The target was an IS110 family transposase from Roseobacteraceae, shown here as a sequence that may be only one domain of the protein. Enzymes of this family help mobile DNA elements move within genomes. The binder was a nanobody, a single antibody domain that reaches its target mainly through three loops, CDR1, CDR2 and CDR3. Both the structures and the verdicts on binding came from computation; nothing here was measured at the bench, so whether any of these designs really binds is unknown.

Target sequence: MTKLSIGVDVFKDHLDIYVLPAGNVMTVKNRKGCFSALARRFRKLGPQIIVLEPTGPYHRGFEQAMHDAGLPTCKVNPLYARRFAQAAGILAKTDRVDAAMLARMGFALDLQRQQPQGEQLPACASWPCSGEG
Starting nanobody sequence: QVKLEESGGGLVQAGRSLRLSCAASEHLSNFAVIGWFRQAPGKERESVAVIFISGDSTSYADSVKGRFTISRDNAKKTLYLQMNSLKPEDTAVYYCAALSYSDLAYLSWGQGTQVTVSS

The predicted pose of the binder on its target:
């Protein structure tokens, strides 16, 4: 019960946030002025991973702020998120995955560098795979 | 391609038990998610129970909690569904489905096994 995963569903004007395993939900404004306070809250929680999906330009400010705060983010492939949601079958019937499903991906997949099919995490496009070297 | 093959379906009286098996063509550690779905006549396919392999956790539909148990045998590459206290409402074709790390764009399905619960 020490693993903590945060799912973030990014909209133009707000962020929906879901924290596993506790199940806490939050909605905050998607504005630069709100990101510092949010990052401090997330640091206190100590997440293993923060999972988001690309949403055109709308996720970039949030993603950058979390990265600048040293927080572990993973930007998942939308197709993989949909297949995971379909396979998990419990929550959504829509084409769009929500924050709860994204948190579940981070929690259940144990986003590890040593995933079975090689050197890349299957659902993470941004955090460990950024190619700093 | 991942190949999944269900077995163990049949006709059973309400209140009795049945165990379904799903044989996989590869080791279960190769899957991110594997689970059971069902489709009753005239209804949409719905999730019944799933295992998130890497995290070794499970999730159940509310309608089957406490009655059904999902489990696996890694050595046999087999997923199971123990179905206790069966009800006529459990009558459906049951499918095994898996999402492999080797192709996260593709959800693999078995052919299905019929479960019929008579009152």
């Amino acid at each position: 019960m020490t693993k903590l995963s945060i799912g973030v569903d990014v909209f133009k004007d707000h962020l929906d946030i879901y924290v596993l395993p506790a199940g806490n939900v939050m909605t905050v404004k998607n504005r630069k002025g709100c990101f510092s306070a949010l990052a401090r809250r997330f640091r206190k929680l100590g997440p293993q991973i923060i999972v988001l999906e690309p949403t055109g330009p709308y996720h970039r400010g949030f993603e950058q702020a979390m990265h600048d705060a040293g927080l572990p983010t993973c930007k998942v492939n939308p197709l993989y998120a949909r297949r995971f949601a379909q396979a998990a079958g419990i929550l959504a019937k829509t084409d769009r995955v929500d924050a709860a499903m994204l948190a579940r991906m981070g929690f259940a997949l144990d986003l590890q560098r040593q995933q079975p099919q090689g050197e890349q995490l299957p659902a993470c496009a941004s955090w460990p795979c950024s190619g700093e070297g | 391609q991942v190949k999944l093959e269900e077995s163990g379906g049949g006709l059973v009286q309400a209140g009795r038990s049945l165990r379904l098996s799903c044989a996989a063509s590869e080791h279960l550690s190769n899957f991110a998610v594997i689970g059971w779905f069902r489709q009753a006549p005239g209804k949409e396919r719905e999730s019944v129970a799933v295992i998130f392999i890497s995290g070794d956790s499970t999730s159940y539909a509310d309608s089957v909690k406490g009655r059904f148990t999902i489990s696996r045998d890694n050595a046999k590459k087999t997923l199971y569904l123990q179905m206790n206290s069966l009800k006529p409402e459990d009558t459906a074709v049951y499918y095994c489905a898996a999402l492999s790390y080797s192709d996260l764009a593709y959800l693999s399905w078995g052919q299905g096994t019929q479960v019929t619960v008579s009152s």

Residues were numbered sequentially along each chain as shown, not by an antibody numbering scheme. The target site was mostly helical. Tyr80, Arg83, Phe84, Gln86, Ala87 and Ala88 lined one part of it, and Arg104, Phe107 and Ala108 another, with Leu20 from a strand and Lys3, Gly89, Leu109 and Asp110 from loops. It thus combined a greasy surface around Phe84 and the alanines with charges of both signs: positive Lys3, Arg83 and Arg104, and negative Asp110.

In the starting nanobody, Val33 of CDR1, Phe52 of CDR2 and Leu99 of CDR3 all lay against the target's Phe84. Leu107 of CDR3 covered Gln86 and Ala87, while Ser54 of CDR2 and Tyr101 of CDR3 touched Leu109. Each step changed two binder residues at once and was compared with the incumbent, the best design so far.

The first step combined Phe52Trp in CDR2 with Ser102Lys in CDR3. Predicted binding was much weaker, and the incumbent stayed. Phe52 had rested on the target's Phe84, Ala88, Arg104 and Ala108, whereas Ser102 had no steady contact. The model could not place the variant reliably, so its contacts cannot explain the result; one possibility is that the larger tryptophan fitted poorly in a space already filled by phenylalanine.

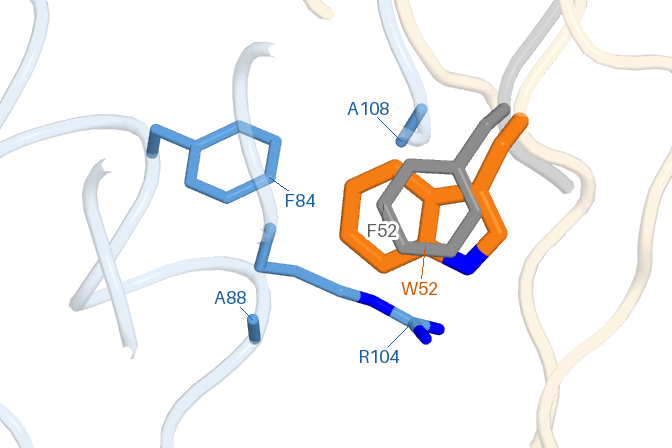
Close-up of Phe52Trp, with the old side chain in gray, the new one in orange and the target's Phe84, Ala88, Arg104 and Ala108 in blue. The close-ups each come from a single predicted structure, whose polar contacts are dashed; the text follows the consensus of the predictions, so the two can differ.

Next came Ser54Thr in CDR2 and Leu107Tyr in CDR3. The pair was predicted to impair binding severely and was not kept. In the incumbent, Ser54 touched the target's Leu109, and Leu107 covered Gln86 and Ala87. No trustworthy placement emerged for either new residue, which left the cause open. Tyrosine is bulkier and more polar than leucine, and that may have suited the patch around Ala87 less well.

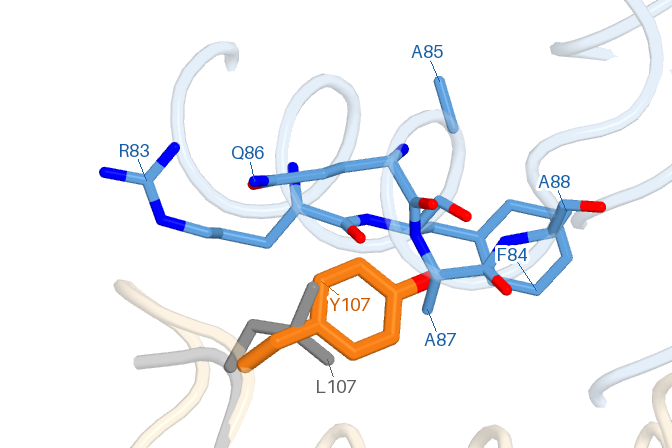
Close-up of Leu107Tyr, laid onto the earlier design's pose, near the target's Arg83, Phe84, Ala85, Gln86, Ala87 and Ala88.

The following step paired Tyr101His with Leu107Tyr, both in CDR3. Again predicted binding was much weaker, and the incumbent was unchanged. Tyr101 had lain against the target's Leu109, and Leu107 against Gln86 and Ala87. The variant's pose was too uncertain to show what replaced those contacts. Leu107Tyr had now failed with two different partners, which counted against it without isolating its effect.

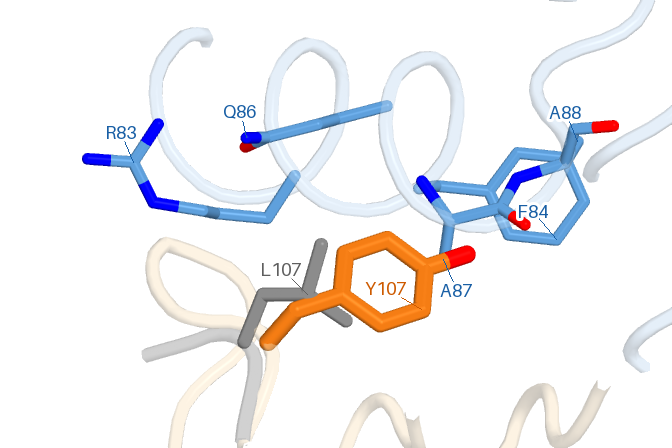
Close-up of Leu107Tyr, laid onto the earlier design's pose, near the target's Arg83, Phe84, Gln86, Ala87 and Ala88.

Phe52His and Ser54Gly then altered two nearby positions in CDR2. This combination did far worse in the predictions, so neither mutation was carried forward. Before the change, Phe52 covered Phe84, Ala88, Arg104 and Ala108 of the target, and Ser54 touched Leu109. The new pose could not be trusted, but histidine is smaller and more polar than phenylalanine, and glycine has no side chain, so a loss of greasy contact is a reasonable inference.

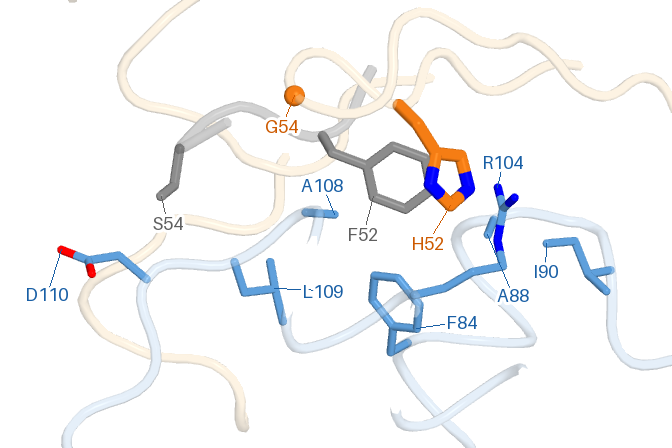
Close-up of Phe52His and Ser54Gly near the target's Phe84, Ala88, Ile90, Arg104, Ala108, Leu109 and Asp110.

Gly55Trp in CDR2 was tried with Ser102Gln in CDR3. Predicted binding fell sharply, and the incumbent remained in place. Gly55 had joined its backbone to that of the target's Ala108 through a hydrogen bond, while Ser102 made no steady contact. With no dependable pose for the variant, the fate of that bond was unknown. Tryptophan's bulk, where there had been no side chain at all, may have been hard to accommodate.

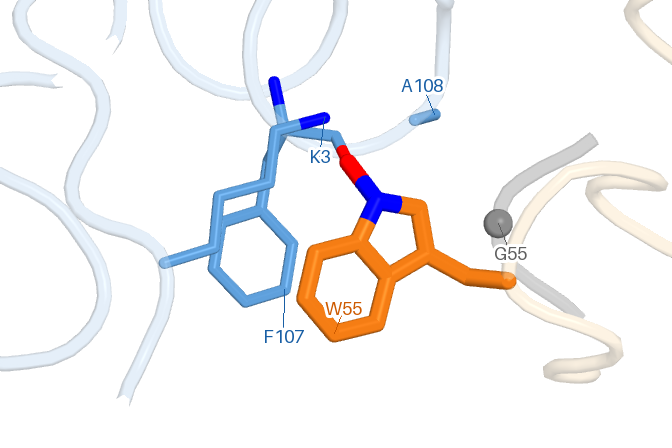
Close-up of Gly55Trp near the target's Lys3, Phe107 and Ala108.

Position 55 changed again with Gly55Glu, now alongside Asp103Asn in CDR3. Predicted binding was stronger, and this design became the incumbent. Glu55 formed a salt bridge with the target's Arg104 and lay against Phe107, in place of glycine's backbone bond to Ala108. Ser54's side chain gained a hydrogen bond to the backbone of Ala108, though Phe52 lost its contact with that residue. Position 103 had no steady contact before or after. Opposite charges meeting at Arg104 offer a plausible reason, but the two mutations were not tested apart.

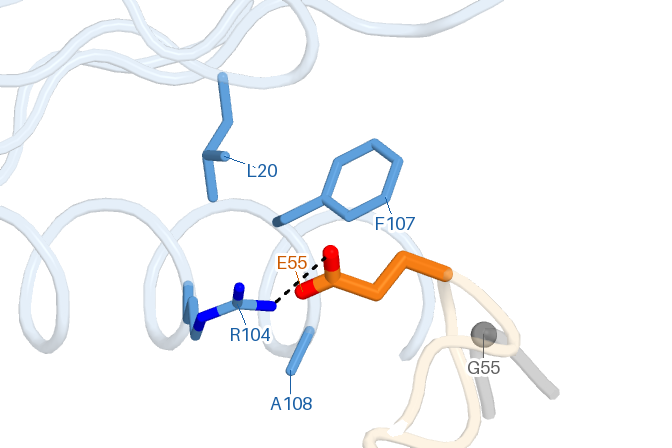
Close-up of Gly55Glu near the target's Leu20, Arg104, Phe107 and Ala108.

Two CDR3 mutations followed, Leu99Tyr and Ala105Ile. They were predicted to impair binding badly, and the incumbent stayed. Tyr99 kept leucine's contacts with the target's Arg83 and Phe84 and added Ala87 and Leu109. Ile105 still touched Tyr80 and kept its backbone hydrogen bond to Arg83, but no longer met Leu79. Ser54 lost its bond to the backbone of Ala108. These modest losses do not account for so large a drop.

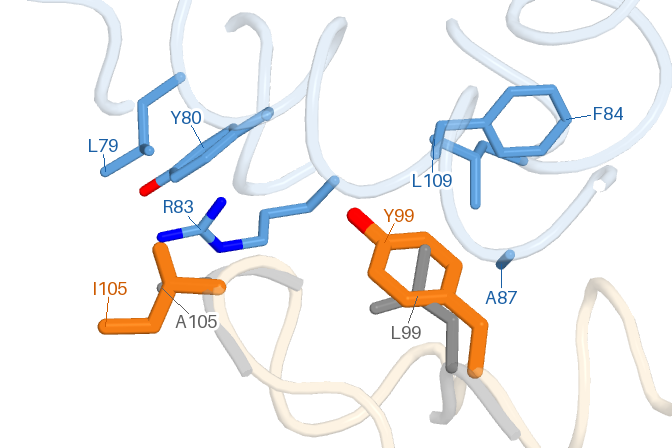
Close-up of Leu99Tyr and Ala105Ile near the target's Leu79, Tyr80, Arg83, Phe84, Ala87 and Leu109.

Ser102Tyr and Leu104Tyr, also in CDR3, made up the next step. Predicted binding was weaker, and the pair was dropped. Tyr104 kept leucine's contact with the target's Tyr80 and added Met105, Leu109 and Leu111, while Tyr102 only grazed Asp110. The whole pose shifted, however: Phe52 left Phe84, Leu99 left Arg83, and Ser54 lost its bond to Ala108's backbone. The likely lesson is that two bulky rings gained local contact at the expense of the rest of the interface.

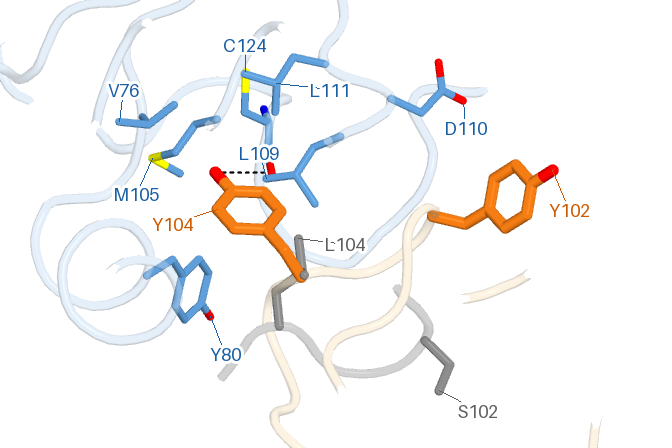
Close-up of Leu104Tyr and Ser102Tyr near the target's Val76, Tyr80, Met105, Leu109, Asp110, Leu111 and Cys124.

Phe52His returned, this time with Tyr101Leu in CDR3. The outcome was much weaker predicted binding and an unchanged incumbent. Phe52 had been touching Phe84, Ala88, Met101 and Arg104 of the target. Tyr101 had lain against Ala108 and Gln112, with its side chain hydrogen-bonded to Ala108's backbone. The variant had no reliable pose, but leucine cannot make a side-chain hydrogen bond, so that link at least was presumably lost.

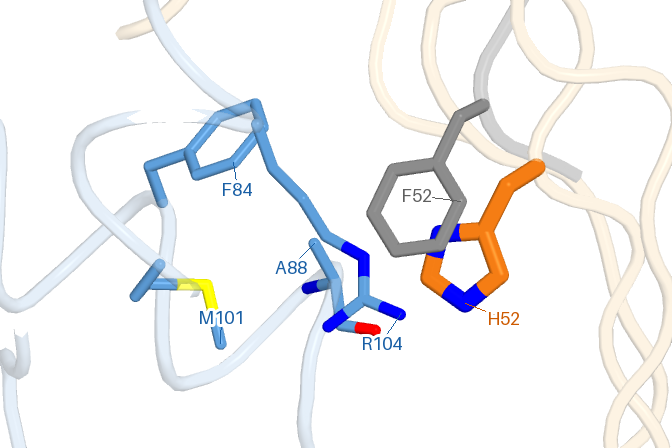
Close-up of Phe52His near the target's Phe84, Ala88, Met101 and Arg104.

Ser54Arg in CDR2 and Tyr101Arg in CDR3 brought in two positive charges together. Predicted binding improved, and the design became the new incumbent. Both arginines formed salt bridges with the target's Asp110, and Arg54 also lay against Phe107, although it sat close to the like-charged Lys3. The pose shifted, costing Ala105 its backbone bond to Arg83 and Leu107 its contact with Gln86. Attraction to the negative Asp110 probably outweighed those losses, but the step could not divide the credit between the two arginines.

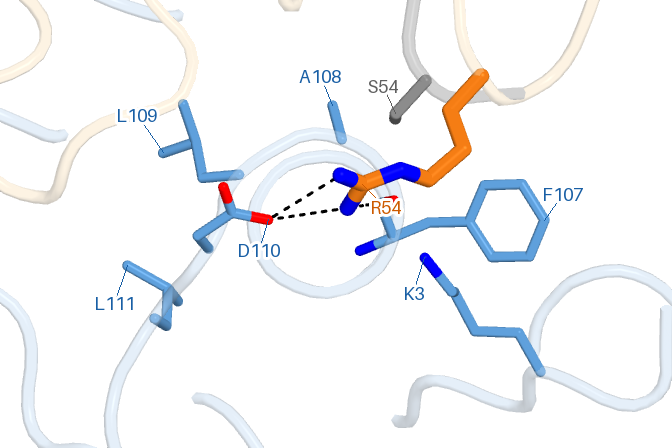
Close-up of Ser54Arg near the target's Lys3, Phe107, Ala108, Leu109, Asp110 and Leu111.

Arg54Ile in CDR2 was then combined with Asn103Tyr in CDR3. Predicted binding became much weaker, and the incumbent held. Tyr103 gained contacts with the target's Val76, Tyr80 and Leu111, plus a side-chain hydrogen bond to Asn77's backbone. Ile54, by contrast, only brushed Lys3, Phe107 and Ala108. Uncharged isoleucine could not keep the salt bridge to Asp110, a loss that the new tyrosine contacts apparently did not repay.

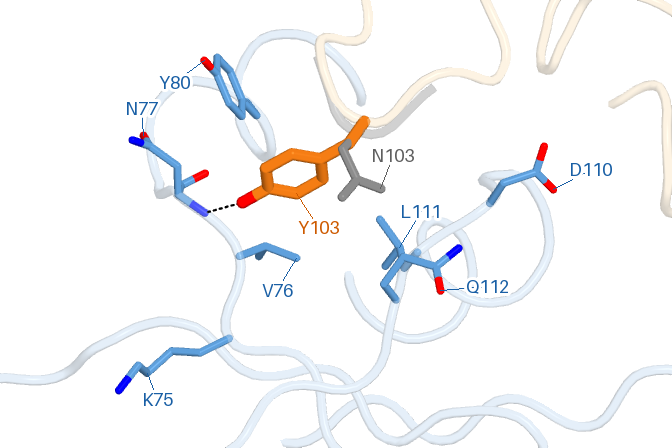
Close-up of Asn103Tyr near the target's Lys75, Val76, Asn77, Tyr80, Asp110, Leu111 and Gln112.

Arg101Val and Leu107Phe, both in CDR3, came next. The pair was predicted to weaken binding, and the incumbent was retained. Val101 only skimmed Ala108, Leu109 and Asp110 of the target, where arginine had held Asp110 by a salt bridge and a backbone hydrogen bond. Phe107 exchanged leucine's contact with Arg83 for one with Ala87. The missing positive charge at position 101 is the clearest candidate for the drop.

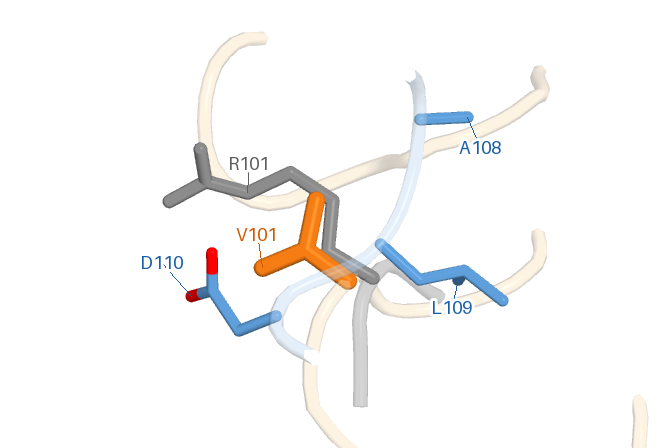
Close-up of Arg101Val near the target's Ala108, Leu109 and Asp110.

Val33Ile in CDR1 was joined by Ala105Ser in CDR3. Predicted binding was stronger, and the incumbent changed once more. Ile33 touched Phe84, Ala87 and Ala88 of the target, where valine had reached only Phe84. Ser105 made a hydrogen bond to Arg83 through its backbone, not its hydroxyl group, and Leu107 regained Gln86. Against this, Arg101 lost its backbone bond to Asp110 but kept the salt bridge. Isoleucine's extra bulk may have helped on this greasy surface, though serine's share remained unresolved.

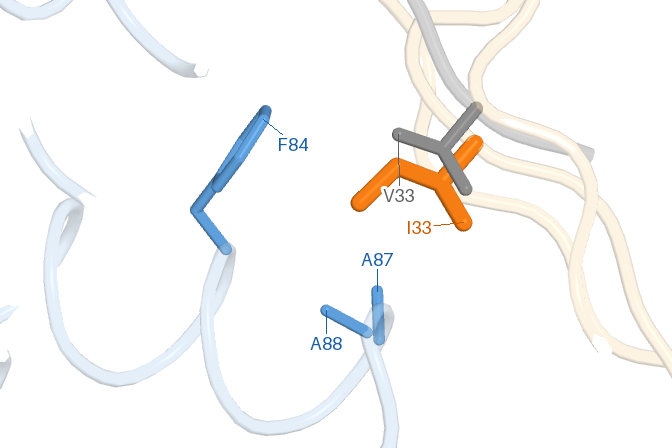
Close-up of Val33Ile near the target's Phe84, Ala87 and Ala88.

In CDR3, Leu99Phe was tested with Tyr106Ser. Predicted binding was weaker, leaving the incumbent as it was. Phe99 kept leucine's contacts with the target's Arg83, Phe84 and Ala87 and added Leu109. Ser106 lost tyrosine's faint touch on Arg83. Elsewhere, Phe52 came away from Phe84 and Val50 from Ala88. The wider ring at position 99 may have disturbed its neighbors, but the pairing left that uncertain.

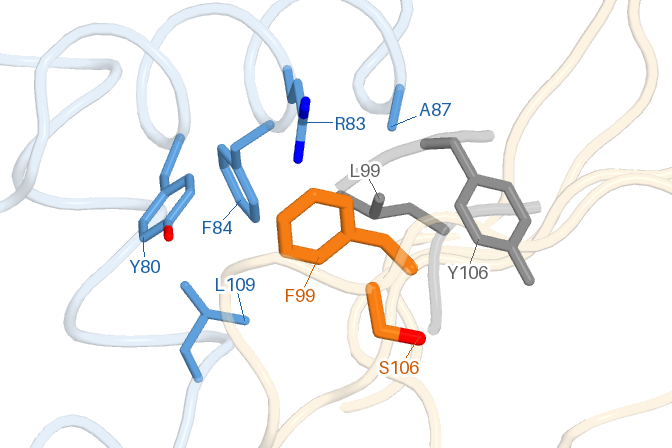
Close-up of Leu99Phe and Tyr106Ser near the target's Tyr80, Arg83, Phe84, Ala87 and Leu109.

Another CDR3 pair was Arg101His with Leu107His. Predicted binding was much weaker, and the incumbent stayed. His101 kept only a backbone hydrogen bond to the target's Asp110, giving up arginine's salt bridge, its contact with Leu109 and its side-chain bond to Ala108's backbone. His107 had no steady contact where leucine had covered Gln86 and Ala87, and Ser105 lost its backbone bond to Arg83. Polar histidine was probably a poor substitute for greasy leucine there.

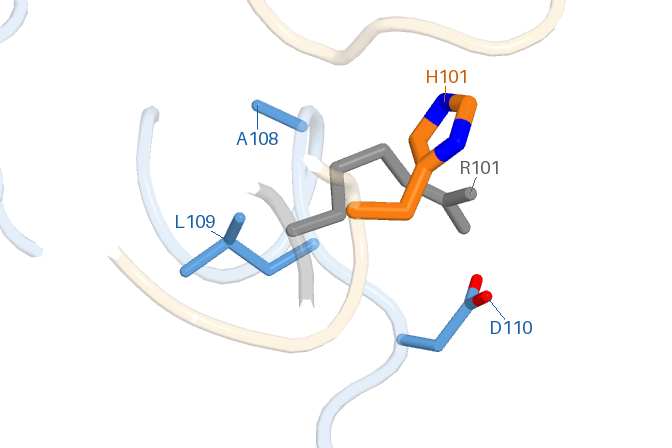
Close-up of Arg101His near the target's Ala108, Leu109 and Asp110.

Arg101His was also combined with Ser105Tyr in CDR3. Here too predicted binding dropped heavily, and the mutations were set aside. His101 kept its contact with the target's Leu109 and hydrogen-bonded to Asp110, but lost the salt bridge. Tyr105 added contact with Tyr80 and retained the backbone bond to Arg83, while Leu107 lost Gln86. Histidine, usually uncharged at neutral pH, was probably a weaker partner for Asp110 than arginine.

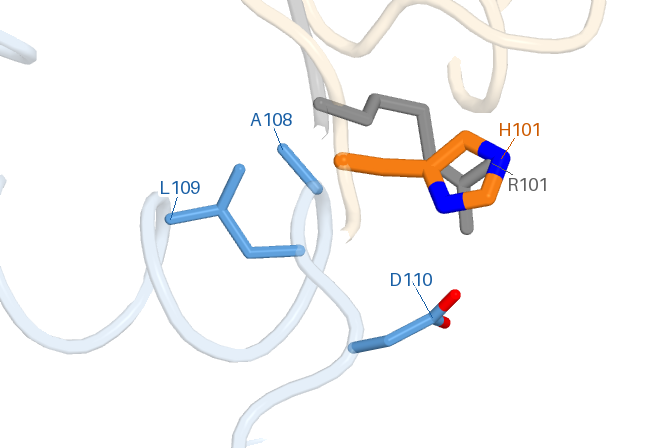
Close-up of Arg101His, from the combination with Ser105Tyr, near the target's Ala108, Leu109 and Asp110.

The best design overall was therefore the one that gained Val33Ile and Ala105Ser on top of Gly55Glu, Asp103Asn, Ser54Arg and Tyr101Arg. Its predicted binding was far stronger than that of the starting nanobody, and its modelled interface carried moderate confidence.

Final nanobody sequence: QVKLEESGGGLVQAGRSLRLSCAASEHLSNFAIIGWFRQAPGKERESVAVIFIREDSTSYADSVKGRFTISRDNAKKTLYLQMNSLKPEDTAVYYCAALSRSNLSYLSWGQGTQVTVSS

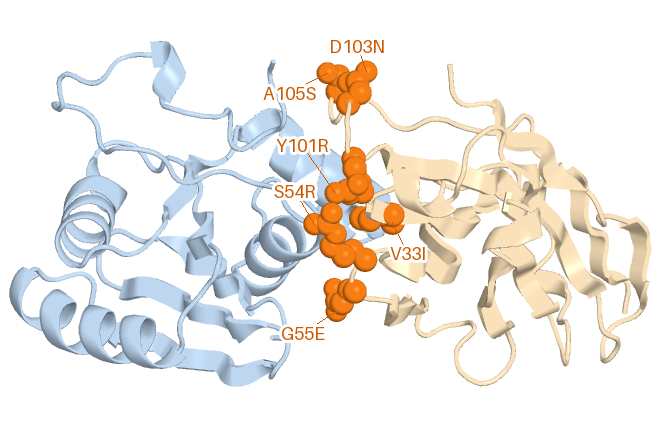
The whole final complex, with the target in pale blue, the nanobody in pale orange and the side chains that differ from the start as orange spheres.

Taken together, the predictions favored a binder with a greasy center and well-placed charges around it. Because mutations always came in pairs, each lesson about a single position kept some doubt.

The center was the target's Phe84, Ala87 and Ala88, met by binder positions 33, 52, 99 and 107. Isoleucine was favored at 33, in the one step that tested it. Phenylalanine was the choice at 52, where tryptophan and histidine both failed. Leucine was preferred at 99 over tyrosine and phenylalanine, even though both rings kept its main contacts, and at 107 over tyrosine, phenylalanine and histidine. Leucine at 104 also outdid its one rival, tyrosine. More contact at one residue was thus no guarantee of a better design.

The charged positions were 54, 55 and 101. Glutamate at 55 suited the target's Arg104, while arginines at 54 and 101 suited Asp110. Replacing Arg54 with isoleucine, or Arg101 with valine or histidine, accompanied weaker predicted binding each time. Position 105 mattered mainly through its backbone bond to Arg83: serine was accepted there, while isoleucine and tyrosine arrived in losing pairs despite keeping that bond.

The predictions advised against polar replacements in the greasy center, against bulky side chains added without regard to neighboring contacts, and against giving up the charges that faced Arg104 and Asp110. Position 102 offered no evident opening, since lysine, glutamine and tyrosine all failed there, though never alone.